# Editing a nanobody against ribonuclease P protein

The target is the ribonuclease P protein component from Limnobacter.

Target sequence: MAKTDRLMLHALFQDTPPQFGILIPKRLAKRAVDRNALKRLIRNACHDTLGNYQGKFLVRLSKPVKAVGHSDRAAWWTELQQLFSDLARRAPSQR

Starting nanobody, numbered sequentially along the chain: QVQLQESGGGLVQPGGSLRLSCAASGTTISNRSMGWYRQAPGKERELVASILGSHFKFYAESVEGRFTISRDNVKNTLYLQMNSLKPEDTAMYYCRDFETDSWGQGTQVTVSS

This is the structural model for those sequences.
């Protein structure tokens, strides 16, 4: 498990194509437009950065957010890269 | 207000099986993101299994292949089928609804010969 200020990552490395679960609780992001925007950001980051790993990965929002706008995208992307930063060290050797 | 009540714990020998139940009230659990956690004495509570919507299931490495999370929408109940139990699975098991951050009271699982 890894975490940042607002996100948590659970990783199960296994010999399967990567699958990503994204959990954004309604209590932490009240508006559907914000949840959908954040899901899209996380999905894109998972495909970009985690797509070469094998296994199952769960990314979860762990702190409240009020809005997810265009001006927030770079900060979220940076936090997602921070969240993923230790996976290469933790991953099993490539096959 | 969501209320969760776990049941199905008990004492079992290594290699045995148990099915935990989490009966929910105050909401329907269909398509909700929910999970099972456990806490052994002196340890932090850890995620064991989660179900997100209708298809995505995640398991901790220590239980993958032995435990299965599922739900029954008619009975409004979340399940954890626990097979091939080991002494290291001994813990208090908690049900969690992620949407409201509701927890049950827990049910004890003890795996001992």
């Amino acid at each position: 498990m890894a975490k940042t200020d607002r996100l948590m990552l659970h990783a199960l490395f296994q010999d399967t194509p990567p699958q990503f679960g994204i959990l954004i609780p309604k209590r932490l992001a009240k508006r559907a437009v914000d949840r959908n925007a954040l899901k899209r950001l996380i999905r894109n980051a998972c495909h970009d950065t985690l797509g070469n790993y094998q296994g199952k990965f769960l990314v979860r929002l762990s702190k409240p957010v009020k809005a997810v706008g265009h001006s927030d995208r770079a900060a979220w992307w940076t936090e997602l890269q921070q969240l993923f930063s230790d996976l290469a060290r933790r991953a099993p050797s490539q096959r | 207000q969501v209320q969760l009540q776990e049941s199905g714990g008990g004492l079992v020998q290594p290699g045995g099986s148990l099915r935990l139940s989490c009966a929910a009230s105050g909401t329907t659990i269909s398509n909700r993101s929910m999970g099972w956690y456990r806490q052994a004495p002196g340890k932090e509570r850890e995620l064991v299994a989660s179900i997100l919507g209708s298809h995505f299931k995640f398991y901790a490495e220590s239980v993958e292949g032995r435990f299965t999370i599922s739900r029954d929408n008619v009975k409004n109940t979340l399940y954890l089928q626990m097979n091939s139990l080991k002494p290291e699975d001994t813990a208090m098991y908690y049900c969690r609804d992620f949407e409201t951050d509701s927890w049950g009271q827990g049910t004890q699982v003890t795996v001992s010969s």

All structures and binding effects described here are computed predictions, and none has been measured.

## F56->L

In the binder's CDR2, F56 rests against target strand residues Q19, F20 and G21. Can leucine, also hydrophobic but smaller, stand in for the ring?

Result: The edit is predicted to weaken binding sharply, and no reliable bound structure emerges. Target G21 has no side chain, so a broad, flat ring may cover this stretch of backbone better than a branched leucine does.

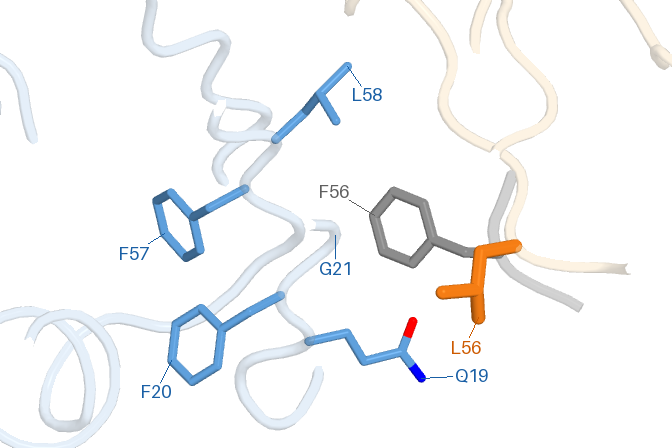
F56->L overlaid on the incumbent's pose, with the old side chain gray, the new one orange and target residues, including Q19, F20 and G21, blue. Here and below, any dashes link polar atoms that lie close in one sampled model; the text goes by what most predictions agree on, which may be fewer bonds.

## F58->L + Y59->L

Also in CDR2, F58 lies across target H10, A11, L12, K56 and L58, while Y59 only grazes target L12. What happens when both aromatics become leucine?

Result: The predicted effect is strongly negative, and the binder's placement becomes uncertain. The wide footprint of F58 makes its loss the likelier cause, though the paired edits cannot be separated.

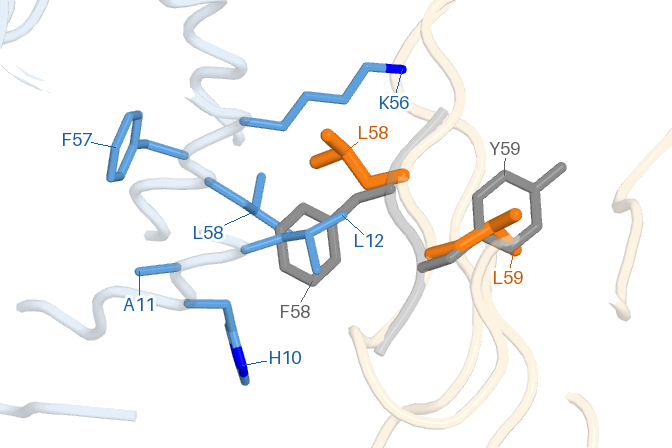
F58->L + Y59->L overlaid on the incumbent's pose, near target H10, A11, L12 and L58.

## K57->W

Between the two CDR2 phenylalanines, K57 forms a backbone hydrogen bond to target K56. How does this position respond to tryptophan?

Result: Binding is predicted to weaken greatly, with no dependable model of the complex. A backbone bond needs no particular side chain, so the contacts do not explain this. Perhaps the bulky ring disturbs the segment carrying both phenylalanines.

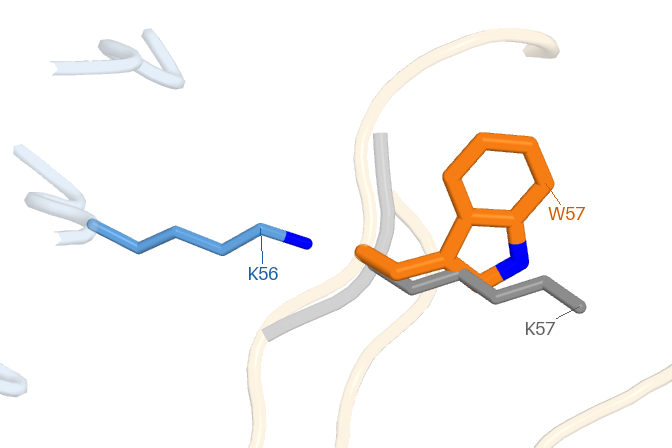
K57->W superimposed on the incumbent's pose beside target K56.

## E99->I

In CDR3, E99 hydrogen-bonds to the backbone of K26, in a target helix. What follows from exchanging the acid for a nonpolar isoleucine?

Result: Predicted binding is far weaker, and the binder has no clear position. Isoleucine's side chain can neither accept a hydrogen bond nor complement the positive charge of target K26 and R27, and either loss could matter.

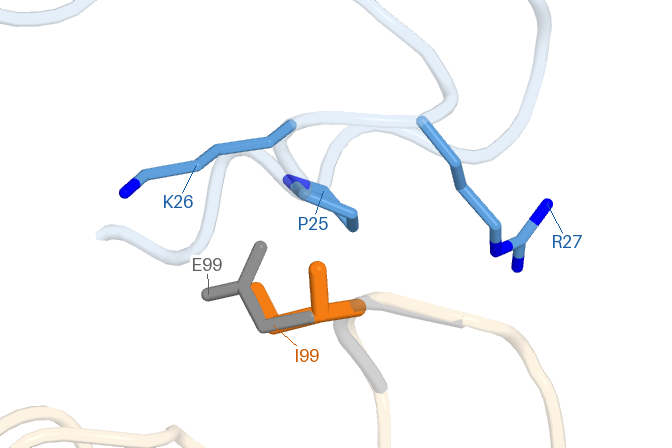
E99->I placed on the incumbent's pose near target P25, K26 and R27.

## Y59->F

Binder Y59 sits at the rim of the interface, just brushing target L12. Does removing its hydroxyl make a difference?

Result: The predicted effect is neutral, so the starting design remains the incumbent. F59 meets target L12 just as lightly, suggesting that the hydroxyl contributes little.

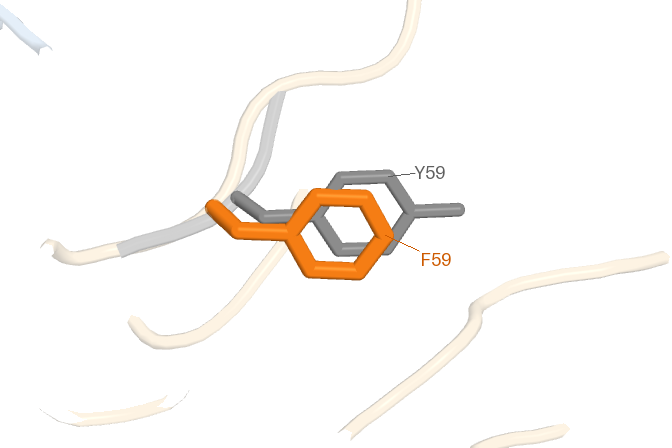
Y59->F, with no target residue near enough to be drawn.

## E99->Y + D101->W

While binder E99 bonds to the backbone of target K26, its CDR3 neighbor D101 lies against target R27 and forms a salt bridge with it. Aromatic rings can also pair with basic side chains, so how do two rings compare with two acids?

Result: This design is predicted to weaken binding severely and yields no trustworthy pose. Removing both negative charges beside a basic helix is a plausible cause, as is the added bulk.

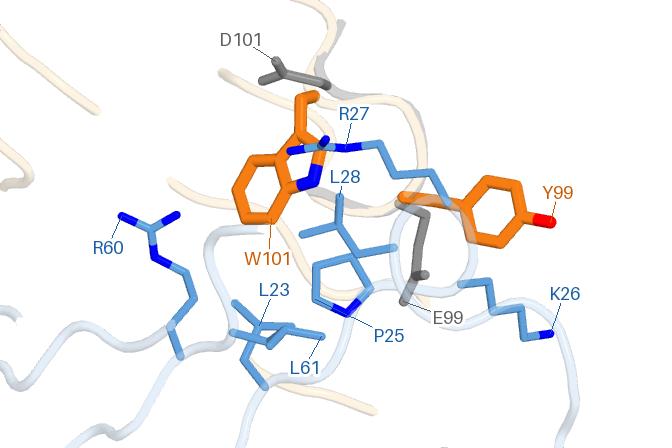
E99->Y + D101->W overlaid on the incumbent's pose, near target K26, R27 and R60.

## F58->H + Y59->P

Binder F58 spans target H10, A11, L12, K56 and L58, with Y59 at the edge of target L12. What do a more polar ring and an adjacent proline do here?

Result: The predicted effect is large and negative, leaving the complex poorly defined. Histidine may be too polar for the target leucines, and proline may distort the binder's backbone. Either could be responsible.

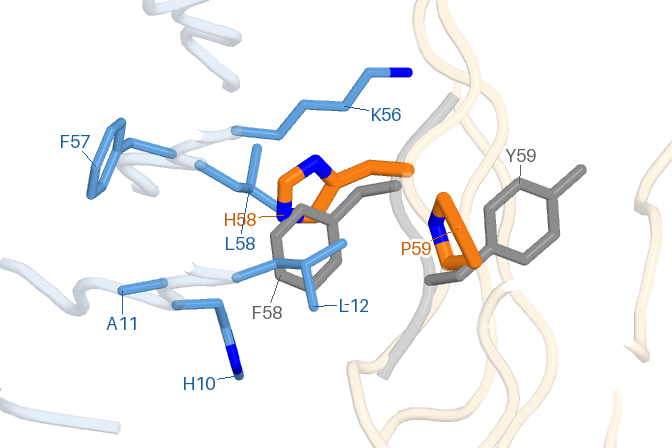
F58->H + Y59->P set on the incumbent's pose, with target H10, A11, L12 and L58.

## F98->Y + T100->S

In CDR3, F98 presses against target L23 and R60, and T100 makes only glancing contact with target R27. What comes of adding a hydroxyl to the first and removing a methyl from the second?

Result: The pair is predicted to strengthen binding, and this design becomes the incumbent. Y98 keeps both contacts and gains a backbone hydrogen bond to target R27, which S100 still only skims. The new bond may explain the gain, but neither edit can be credited alone.

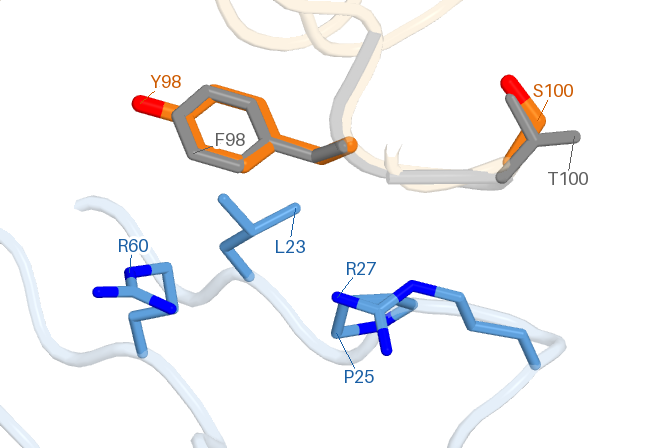
F98->Y + T100->S beside target L23, P25, R27 and R60.

## S50->F + F56->N

In CDR2, S50 scarcely reaches target L58, while F56 covers target Q19, F20 and G21. What if position 50 gains a ring as position 56 trades its own for a small amide?

Result: Predicted binding falls far below the incumbent's, with no credible bound arrangement. Asparagine probably leaves the target strand uncovered, and the new phenylalanine may also crowd its surroundings.

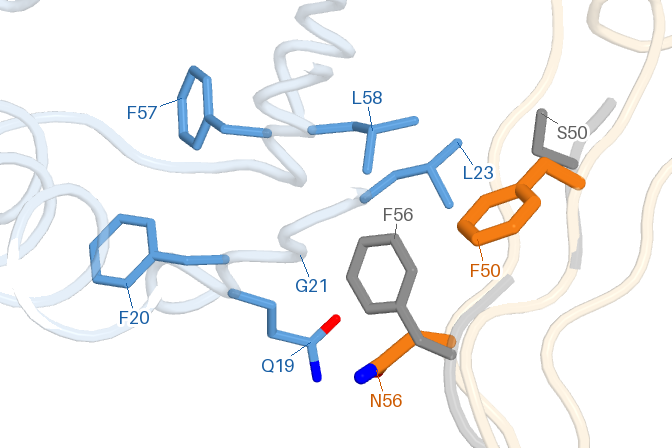
S50->F + F56->N with target Q19, F20, G21, L23 and L58.

## F58->N + R96->Y

Binder F58 contacts target H10, A11, L12, K56 and L58. In CDR3, R96 holds a positive charge close to the similarly charged target R27 and R60. How does losing the F58 ring balance against removing that charge?

Result: The predicted effect is heavily negative, and the binder cannot be placed reliably. Any relief from repulsion may be outweighed by lost packing at position 58. The effect of R96->Y alone is unknown.

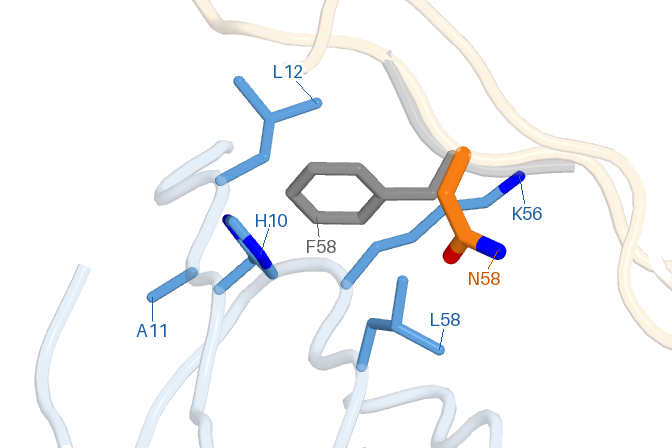
F58->N overlaid on the incumbent's pose among target H10, A11, L12, K56 and L58.

## K57->I

Binder K57 meets target K56 through a backbone hydrogen bond. How does an uncharged, beta-branched isoleucine fare at this CDR2 position?

Result: The edit is predicted to strengthen binding and joins the incumbent. I57 retains the bond, binder F56 now reaches target L58, and binder L52 loses contact with target I22. Isoleucine may favor an extended backbone and remove a positive charge near a basic target, all without tryptophan's bulk.

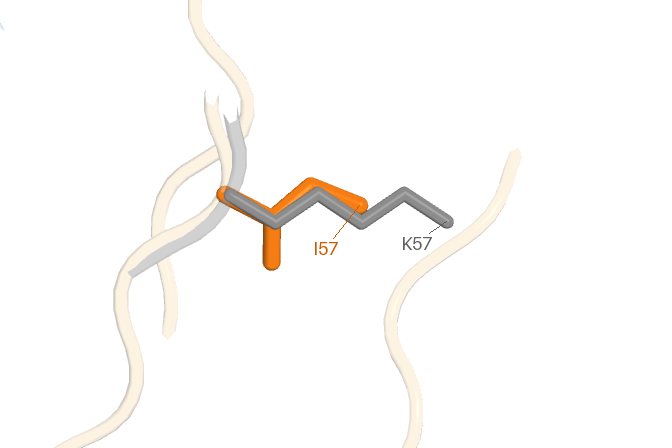
K57->I, with no target residue close enough to appear.

## F56->H + D101->E

Binder F56 now touches target Q19, F20, G21 and L58, and binder D101 forms its salt bridge with target R27. Histidine keeps a ring and glutamate keeps a charge, so what is their joint effect?

Result: They are predicted to weaken binding drastically, giving no dependable pose. The smaller, more polar ring may cover the strand poorly, in line with earlier edits at position 56, although this design alone cannot rule out the longer acid.

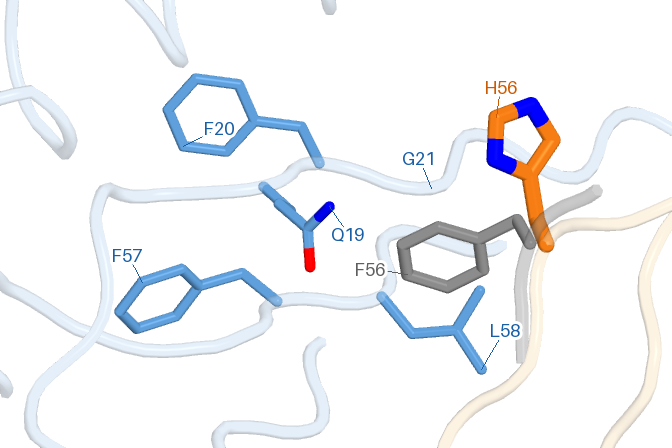
F56->H superimposed on the incumbent's pose near target Q19, F20, G21 and L58.

## E99->W

In the incumbent, E99 both bonds to the backbone of target K26 and leans against that residue. What does tryptophan's large surface do in its place?

Result: The predicted effect is negative, so the incumbent stands. W99 contacts target K26 and R35 and makes a backbone-to-backbone hydrogen bond with K26. The extra reach apparently does not compensate for the lost carboxylate, which the isoleucine and tyrosine designs also lack.

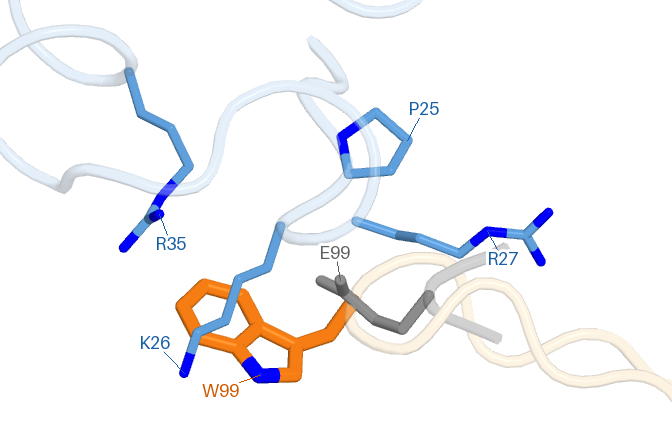
E99->W with target P25, K26, R27 and R35.

## L52->V

In CDR2, L52 sits against target strand residues G21, L23 and L58. What happens when it is shortened to valine?

Result: The predicted effect is positive, and the edit is carried into the incumbent. V52 gives up target G21 but keeps L23 and L58, while S33 in the binder's CDR1 gains contact with target L23. The smaller side chain may let the neighboring loop settle closer.

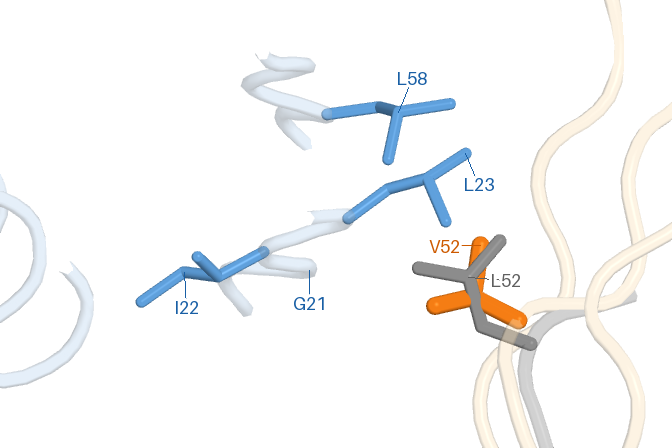
L52->V beside target G21, I22, L23 and L58.

## F56->R + Y98->I

Binder F56 covers target Q19, F20, G21 and L58. Binder Y98 rests on target L23 and R60, with a backbone hydrogen bond to R27. How do arginine and isoleucine compare with these rings?

Result: Binding is predicted to weaken markedly, and no reliable complex is found. Arginine would put a charge on a largely nonpolar patch, and isoleucine offers target R60 no aromatic face. Their shares of the loss are unresolved.

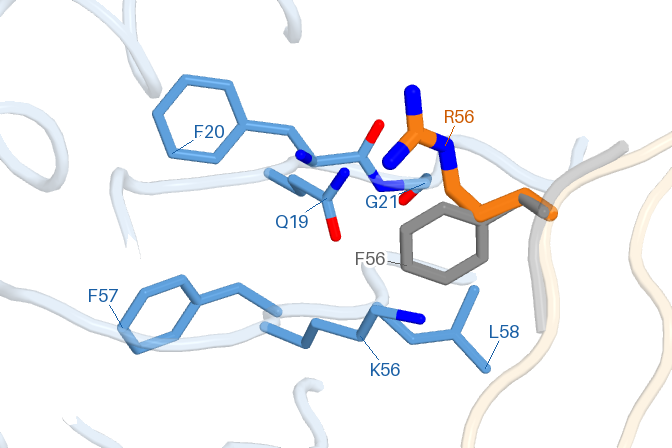
F56->R placed on the incumbent's pose near target Q19, F20, G21 and L58.

## D101->E

Binder D101 lies against target R27, joined to it by a salt bridge. What does lengthening this acid by one carbon do on its own?

Result: Predicted binding is essentially unchanged, and the incumbent keeps D101. E101 touches target R27 without the salt bridge, while binder E99 gains a backbone-to-backbone bond with R27 and binder R96 is no longer near it. Binder S33 and V52 lose their contacts with target L23 and L58, respectively. These shifts may cancel out, and the neutral outcome points to histidine as the main liability in F56->H + D101->E.

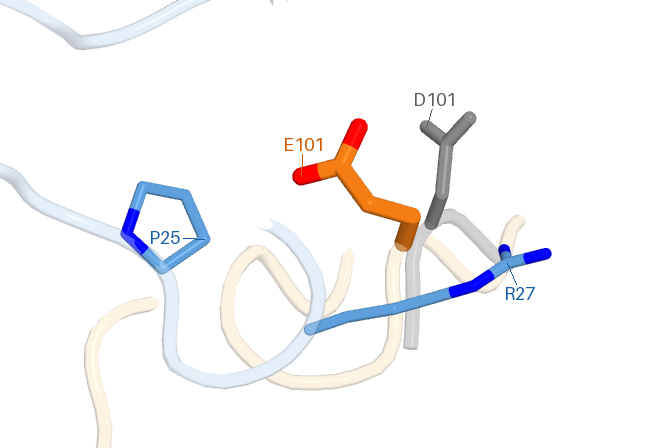
D101->E beside target P25 and R27.

## L52->V + K57->I + F98->Y + T100->S

The best design overall carries these four edits and is predicted to bind far more strongly than the starting nanobody, with a confidently modelled interface.

Final sequence: QVQLQESGGGLVQPGGSLRLSCAASGTTISNRSMGWYRQAPGKERELVASIVGSHFIFYAESVEGRFTISRDNVKNTLYLQMNSLKPEDTAMYYCRDYESDSWGQGTQVTVSS

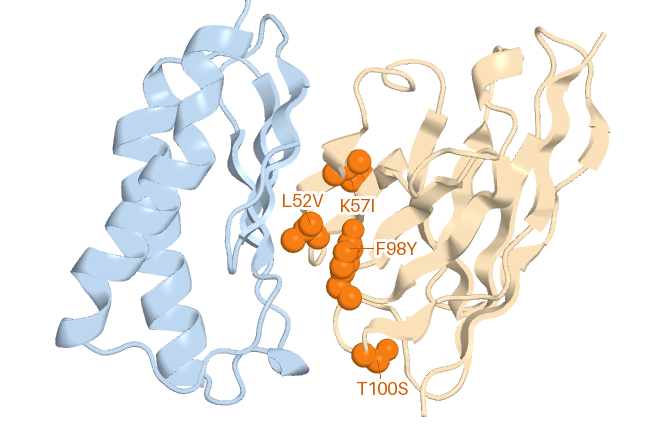
The final complex, with the target pale blue, the binder pale orange and the side chains that differ from the start as orange spheres.

## What this target wants from a binder

Against the target's strands, the predictions favor phenylalanine at binder positions 56 and 58. Every design replacing either is predicted to bind much more weakly, though position 58 is only ever edited alongside another. Between the rings, isoleucine is favored at 57, and nearby a compact valine suits 52. Position 59 accepts tyrosine or phenylalanine.

Near target K26, R27 and R60, the predictions favor binder Y98 together with S100, glutamate at 99, and either acid at 101.

They argue against smaller or polar substitutes for the two phenylalanines, tryptophan at 57, and hydrophobic replacements for the acid at 99. Predicted gains come from modest edits that leave the aromatic contacts and the CDR3 acids in place.